A lysine on a loop of the target, a competence protein from Bacillales, stands out at this site: it is flanked by an isoleucine and an arginine, and side chains from all three helices of an 85-residue minibinder gather around it. Every structure and binding effect described here is inferred by computation, not observed.

Target sequence: MEIKRNHIINEKTILFYGVLYKNGEIFTKVMEGDDMFLVAMTPLQFINRSLIKFGSDLKGALNSSKKLLGKNQKKYPIKISSSLDIYLFPTKSIKREDCVWFALNHVKGSRAVGVKYTNVFLNDGHMITIEMKESSFRNKWKDTQDLRDMIIYNTQHSLNILVDHKKGIHIMEVKGKYRCRMPKENKKVQENKNNL

Starting binder: DEQALRVKELIHRLRMRLGGYLLEVDENSDSPKHVRRRRIIEGLQAAIAELQIILANGLPFTDAQEQAYLDFIESADNADDNDDN

Here is the predicted structure of the unmutated complex.
């Protein structure tokens, strides 16, 4: 099986989990597009390295998820990239080798298999069976959708618009001090009292 | 050999858990949850150091010793699951 050393989570990444490799090492097995391959690092290292490439880190991503979702739990979903629409959720404690990380956009559905198993249906007919109660899986899936929706709401993009600089706030720096000039319709009272 | 591989495997599994606990712990919190996490971190560090000595010096590694480390891993996993609901 191919082993990659510099791979980054991307929009085609479907899922990944830890596996035992030579010399007792824990590598990450990745399903991506129609391929399966190994990444020569642990799942947490893989996630963290990918987050760094997108301008963040794993500790920050987990803290953000905890604060946004307002739950005290160990199985937080995380954002990898809002612009690429990449969100992940774990199936178990992130400290465990056998934790599966799913990419939200590649999960199509699930079905219970007995009491303790779930078939997870993915894009392009891919499927994985996991030892997880389906209700627990669907809760994590929903939490991840909620995280995505919150981040989209908070980071809505502005449209391209023409800027009329005469209507904006103008700030002049002189030797580390800043003077604000408000637009003309707001200048009459505030300019003389609130200069910074 | 096979014994050395079992020791290396345990070291890597313990290091993964240590990394995760270090990621989640609040060093400044007095809550019972974070006090327990710091204790688990200390236990993980001690276990890794013990296994590194065994590996480096080619010391015997018995099935009973292996089971004790596997029990510690399971106990740490279960304690974390219970604390975080």
């Amino acid at each position: 099986m191919e082993i990659k050393r510099n791979h980054i989570i991307n929009e085609k990444t479907i899922l990944f989990y830890g596996v035992l490799y030579k010399n007792g090492e824990i590598f990450t097995k990745v399903m991506e597009g129609d391929d399966m391959f190994l990444v020569a690092m642990t799942p947490l290292q893989f996630i963290n390295r990918s987050l760094i490439k997108f301008g963040s880190d794993l500790k920050g991503a987990l803290n953000s998820s905890k604060k946004l979702l307002g739950k005290n739990q160990k199985k937080y979903p995380i954002k990898i990239s809002s612009s690429l629409d990449i969100y992940l959720f774990p199936t178990k404690s992130i400290k465990r080798e056998d934790c599966v990380w799913f990419a939200l956009n590649h999960v199509k559905g699930s079905r219970a298999v007995g009491v303790k198993y779930t078939n997870v249906f993915l894009n392009d007919g891919h499927m994985i069976t996991i030892e997880m109660k389906e209700s627990s899986f669907r809760n994590k899936w929903k939490d991840t959708q909620d995280l995505r929706d919150m981040i989209i709401y908070n980071t809505q993009h502005s449209l391209n618009i023409l800027v009329d600089h005469k209507k904006g706030i103008h700030i002049m720096e002189v030797k580390g001090k800043y003077r604000c000039r408000m637009p003309k319709e707001n200048k009459k009272v505030q300019e003389n009292k609130n200069n910074l | 050999d096979e014994q050395a591989l079992r020791v290396k495997e345990l070291i890597h599994r313990l290091r993964m858990r240590l990394g995760g606990y270090l990621l989640e712990v609040d060093e400044n919190s007095d809550s019972p949850k974070h006090v327990r996490r710091r204790r688990i971190i200390e236990g993980l560090q001690a276990a890794i150091a013990e296994l590194q000595i065994i590996l480096a010096n080619g010391l015997p590694f018995t099935d009973a010793q292996e089971q004790a480390y596997l029990d510690f891993i399971e106990s740490a996993d279960n304690a974390d699951d219970n604390d975080d609901n």

That lysine is K95, in the target's I94–E97 loop. The binder's first helix runs from target N23–I26, past this loop, to a target helix bearing L58, K59 and L62. Each variant makes one or two replacements in the running best, initially the starting binder.

## H12V and L23M

What happens when H12V and L23M are made together in the first helix?

Prediction: The variant is expected to bind much more weakly, and is set aside. Binder V12 still lies against target G24, E25 and I26, and binder M23 against target L58, K59 and L62. These unchanged partners neither explain the loss nor single out a replacement.

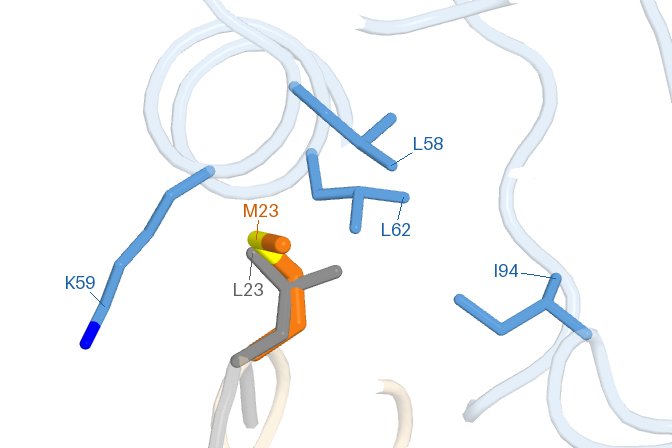
L23M beside target L58, K59, L62 and I94, with the old side chain gray, the new one orange and target residues blue. These views use one predicted model apiece and draw its polar contacts as dashes; the description keeps to bonds found in a majority of the models.

## E9P

How does the first helix take a proline, E9P?

Prediction: The replacement is expected to help, and joins the running best. Binder E9 touched target G24, whereas P9 touches both G24 and N23. Elsewhere, binder L5 leaves N23, and the backbone of binder L22 gains a hydrogen bond to target K59. Proline usually strains a helix, but its compact ring may suit this turn of the target.

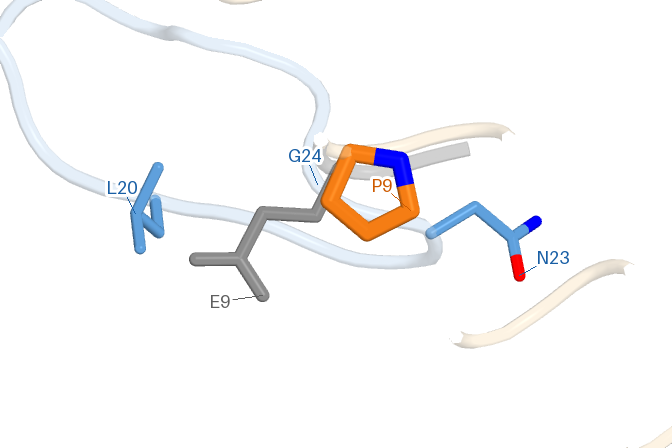
E9P with target L20, N23 and G24.

## M16H and R17E

What follows from M16H and R17E, neighbours in the first helix?

Prediction: The pair is predicted to be strongly deleterious, and is dropped. Binder M16 lay against target I26, K95, R96 and E97, while binder R17 formed a salt bridge with E97. The variant cannot be placed reliably. Added polarity and reversed charge may both contribute.

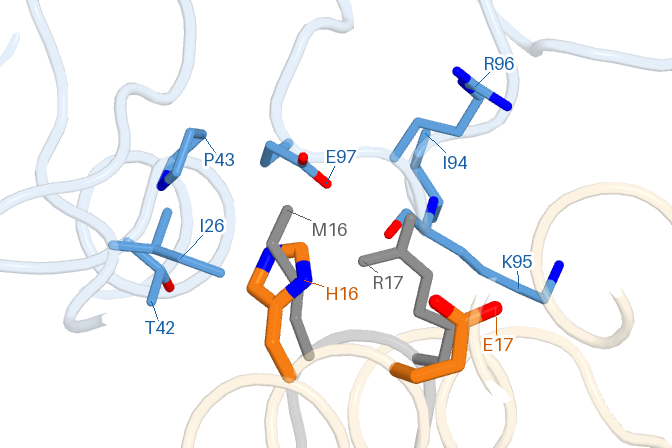
M16H and R17E with target I26, T42, P43 and I94–E97.

## Y21W

Does a larger ring in the first helix, Y21W, matter?

Prediction: It is predicted to be neutral, so tyrosine stays. Either ring rests on target K95, suggesting that tyrosine already offers enough surface. Binder D80 gains contacts with target S93 and K95, while binder E24 loses target I94.

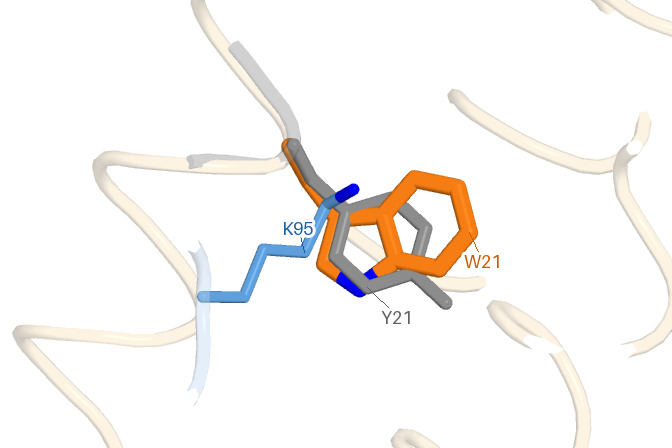
Y21W beside target K95.

## L23P

What does L23P do near the end of the first helix?

Prediction: It is expected to hurt badly, and is not kept. Binder L23 covered target L58, K59 and L62, but proline makes no lasting contact, and the backbone bond from binder L22 to K59 disappears. Contacts gained elsewhere apparently cannot make up for leaving this largely hydrophobic patch.

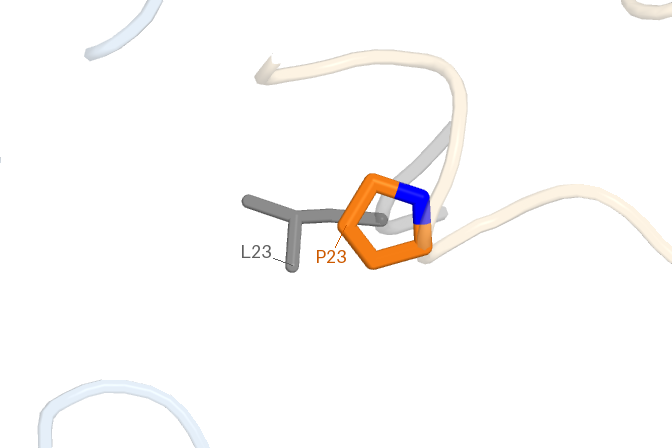
L23P, with the old binder laid onto the new pose and no target residue near enough to draw.

## D80S

How does D80S, in the third helix, fare?

Prediction: This variant is predicted to bind more weakly, so aspartate remains. Binder D80 touched target K74 and formed a salt bridge with target K95. Serine touches K95 and hydrogen-bonds to it and to target S93, but neutral bonds seem a poor substitute for the charge pair.

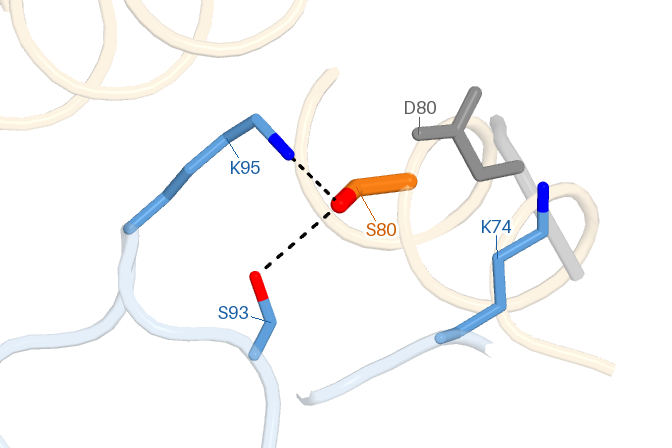
D80S with target K74, S93 and K95.

## R13P and L22D

What comes of combining R13P and L22D in the first helix?

Prediction: Much weaker binding is expected, and neither is carried forward. Binder R13's salt bridge with target E97 gives way to a proline that only grazes target G24 and I26, and binder P9 loses its contacts. Binder D22 keeps the backbone bond to target K59. Proline may distort the helix, though neither replacement is tested alone.

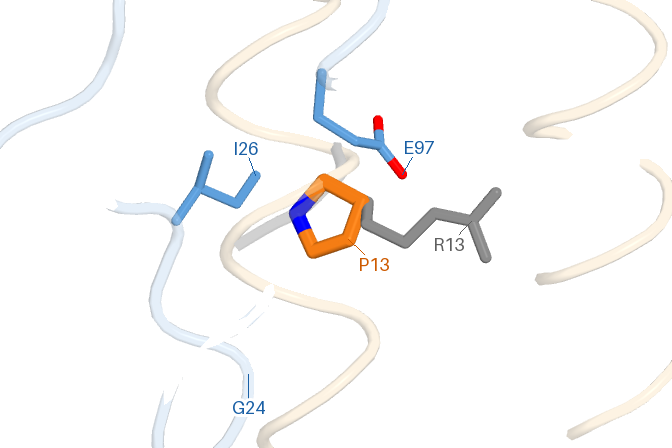
R13P with target G24, I26 and E97.

## R17E

What does the first-helix replacement R17E do by itself?

Prediction: It is predicted to be deleterious, so arginine stays. Binder E17 touches target K95 but loses the salt bridge to target E97, probably the main cost despite new hydrogen bonds elsewhere. The loss is smaller than with M16H included, suggesting that histidine added harm there.

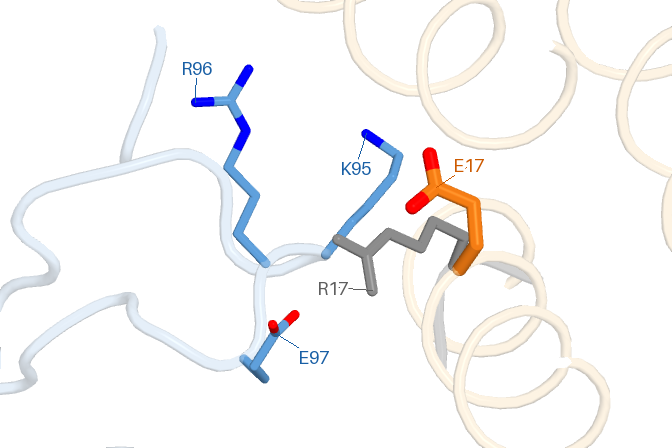
R17E with target K95, R96 and E97.

## D80Q

And what of glutamine in the third helix, D80Q?

Prediction: The variant is expected to bind far more weakly, and is discarded. Binder Q80 trades the salt bridge with target K95 for a hydrogen bond and leaves target K74. Binder L22 and E24 also lose contacts with target K59 and I94, respectively. With both neutral replacements faring poorly, the charge appears to matter.

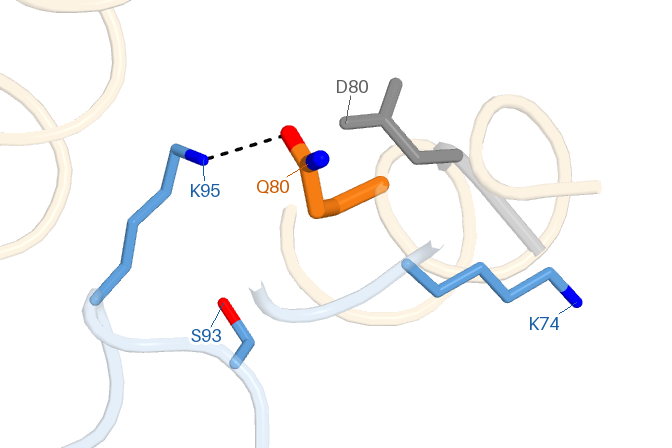
D80Q with target K74, S93 and K95.

## M16R and E24D

How does the first helix respond to M16R with E24D?

Prediction: Together they are expected to hurt greatly, and the running best stands. Binder M16 lay between target I26 and the K95 loop, while binder E24 touched target I94 and paired with K95. No dependable arrangement emerges for the variant. Arginine may be repelled by the loop's basic residues, or aspartate may fall short of K95.

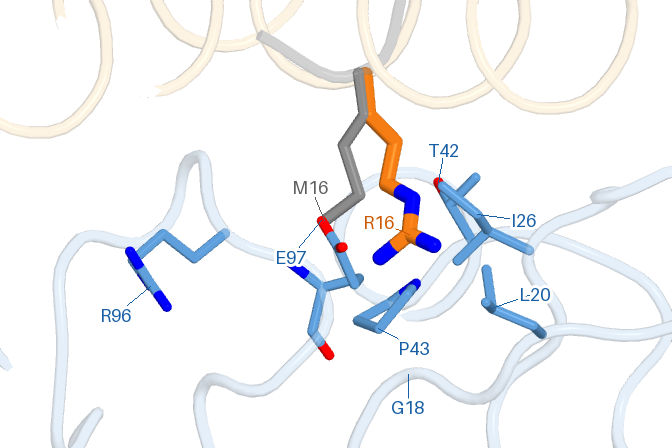
M16R laid onto the earlier design's pose, with target residues including I26, P43, R96 and E97.

## Y21D

What if Y21D swaps the first helix's aromatic ring for an acid?

Prediction: The design is predicted to bind more weakly, and Y21 is retained. Binder D21 still touches target K95 and adds a salt bridge to it, but binder E24 loses both its own K95 bridge and its contact with target I94. The acids may compete for one lysine, whereas a ring can simply lie along its carbon chain.

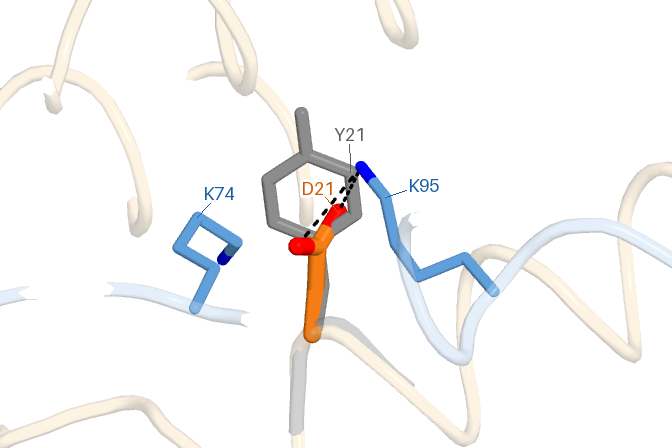
Y21D with target K74 and K95.

## G20A and D81I

What results from G20A in the first helix and D81I in the binder's tail?

Prediction: The combination is expected to hurt, and is left behind. Binder G20 only brushed target L44 and K95; alanine presses on I94 and K95, while binder M16 and E24 lose some contacts with that loop. Binder I81 gives up aspartate's salt bridge and backbone hydrogen bond to target K74, scarcely reaching it. Either crowding or lost charge could be responsible.

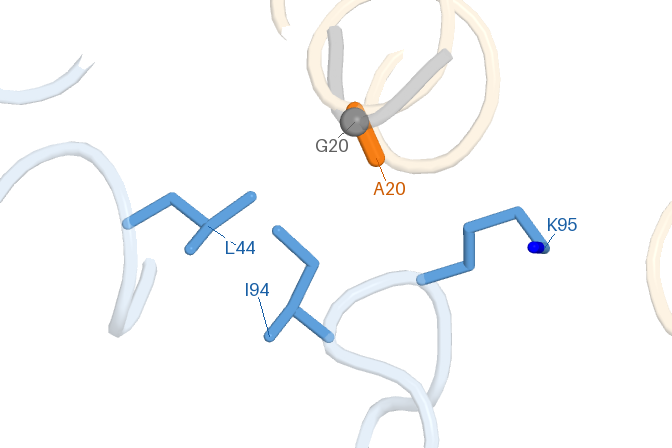
G20A with target L44, I94 and K95.

## L23V

What does a shorter, branched side chain, L23V, do at the first helix's end?

Prediction: This variant is predicted to bind more tightly, and becomes the running best. Binder V23 keeps leucine's contacts with target L58 and L62, though not K59, which gains a hydrogen bond to the backbone of binder V25. Binder D84 also meets target K74. Valine may cover the patch while letting the backbone approach.

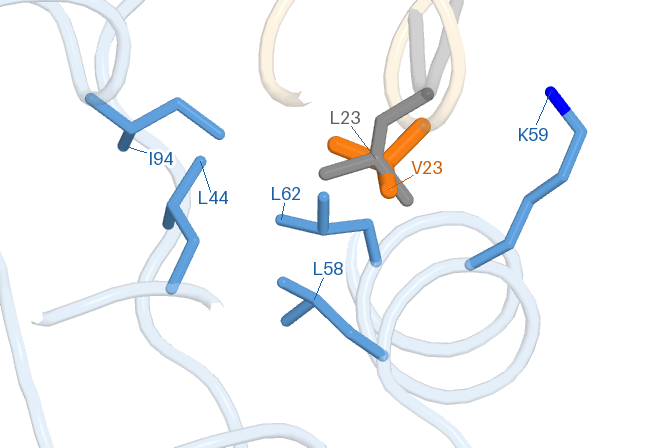
L23V with target L44, L58, K59, L62 and I94.

## R13M and M16Y

How do R13M and M16Y act together in the first helix?

Prediction: The pair is predicted to be beneficial, and both enter the running best. Binder M13 loses arginine's salt bridge and hardly reaches target E97. Binder Y16 retains methionine's contacts with target I26, T42, P43, K95 and E97, adds L44 and R96, and hydrogen-bonds to the I94 backbone. A broad ring with a polar tip plausibly suits this pocket, but the credit cannot be divided.

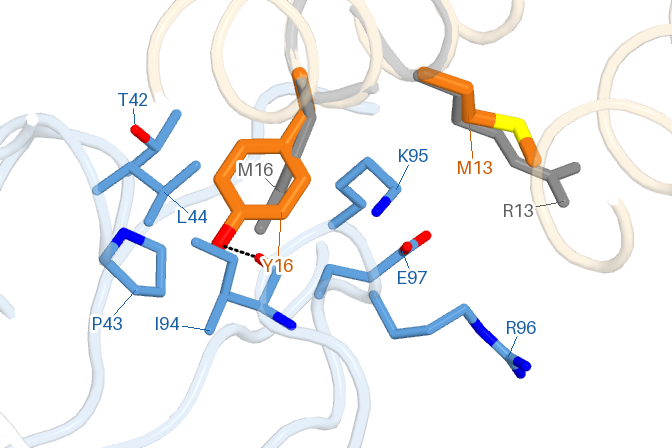
M16Y and R13M with target T42–L44 and I94–E97.

## Y16R and V23G

What happens with Y16R and V23G, both in the first helix?

Prediction: The variant is expected to bind far more weakly, and is not adopted. Binder Y16 filled the pocket beside target P43, and binder V23 lay on target L58, K59 and L62. The new complex is too uncertain to assign contacts. Charge in the pocket and a missing side chain at the patch could each contribute.

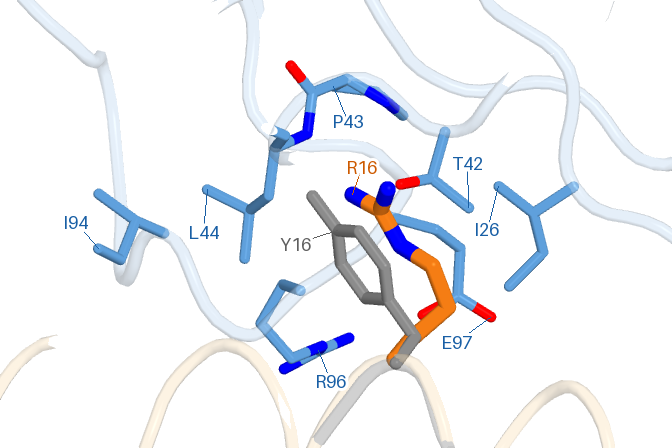
Y16R laid onto the earlier design's pose, with target I26, T42–L44, I94, R96 and E97.

## What this target wants

The best design overall carries E9P, R13M, M16Y and L23V, and is predicted to bind much more tightly than the start.

Final binder: DEQALRVKPLIHMLRYRLGGYLVEVDENSDSPKHVRRRRIIEGLQAAIAELQIILANGLPFTDAQEQAYLDFIESADNADDNDDN

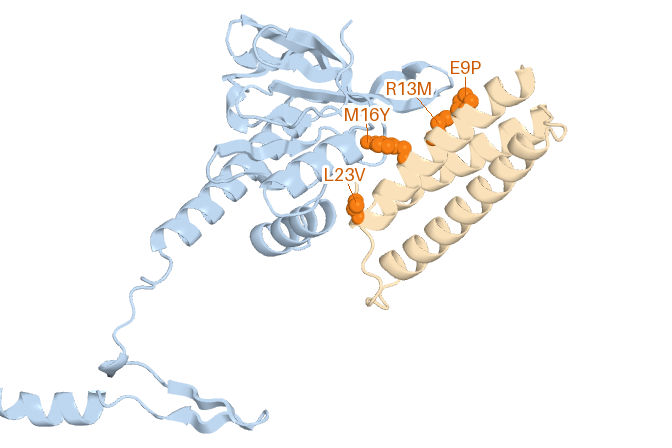
The final complex, with the target pale blue, the binder pale orange and side chains that differ from the start as orange spheres.

The predictions favor a first helix that carries most of the interface. It offers proline at binder position 9 against target N23 and G24, and tyrosine at 16, tested only alongside M13, between target I26, T42–L44 and the K95 loop. A compact hydrophobic valine at 23 covers target L58 and L62, while the surrounding binder backbone hydrogen-bonds to target K59.

Around target K95, they favor an aromatic ring at binder position 21 and the salt bridges from binder E24 and D80, with firmer evidence for D80. Binder R17 supplies a positive partner for target E97. Binder D77 pairs with target R96, but is never varied.

The predictions argue against neutralizing binder position 80, placing acids at 17 or 21, and putting proline at 23. Arginine or histidine at 16, proline at 13 and glycine at 23 also look unfavorable, though each appears only in paired replacements.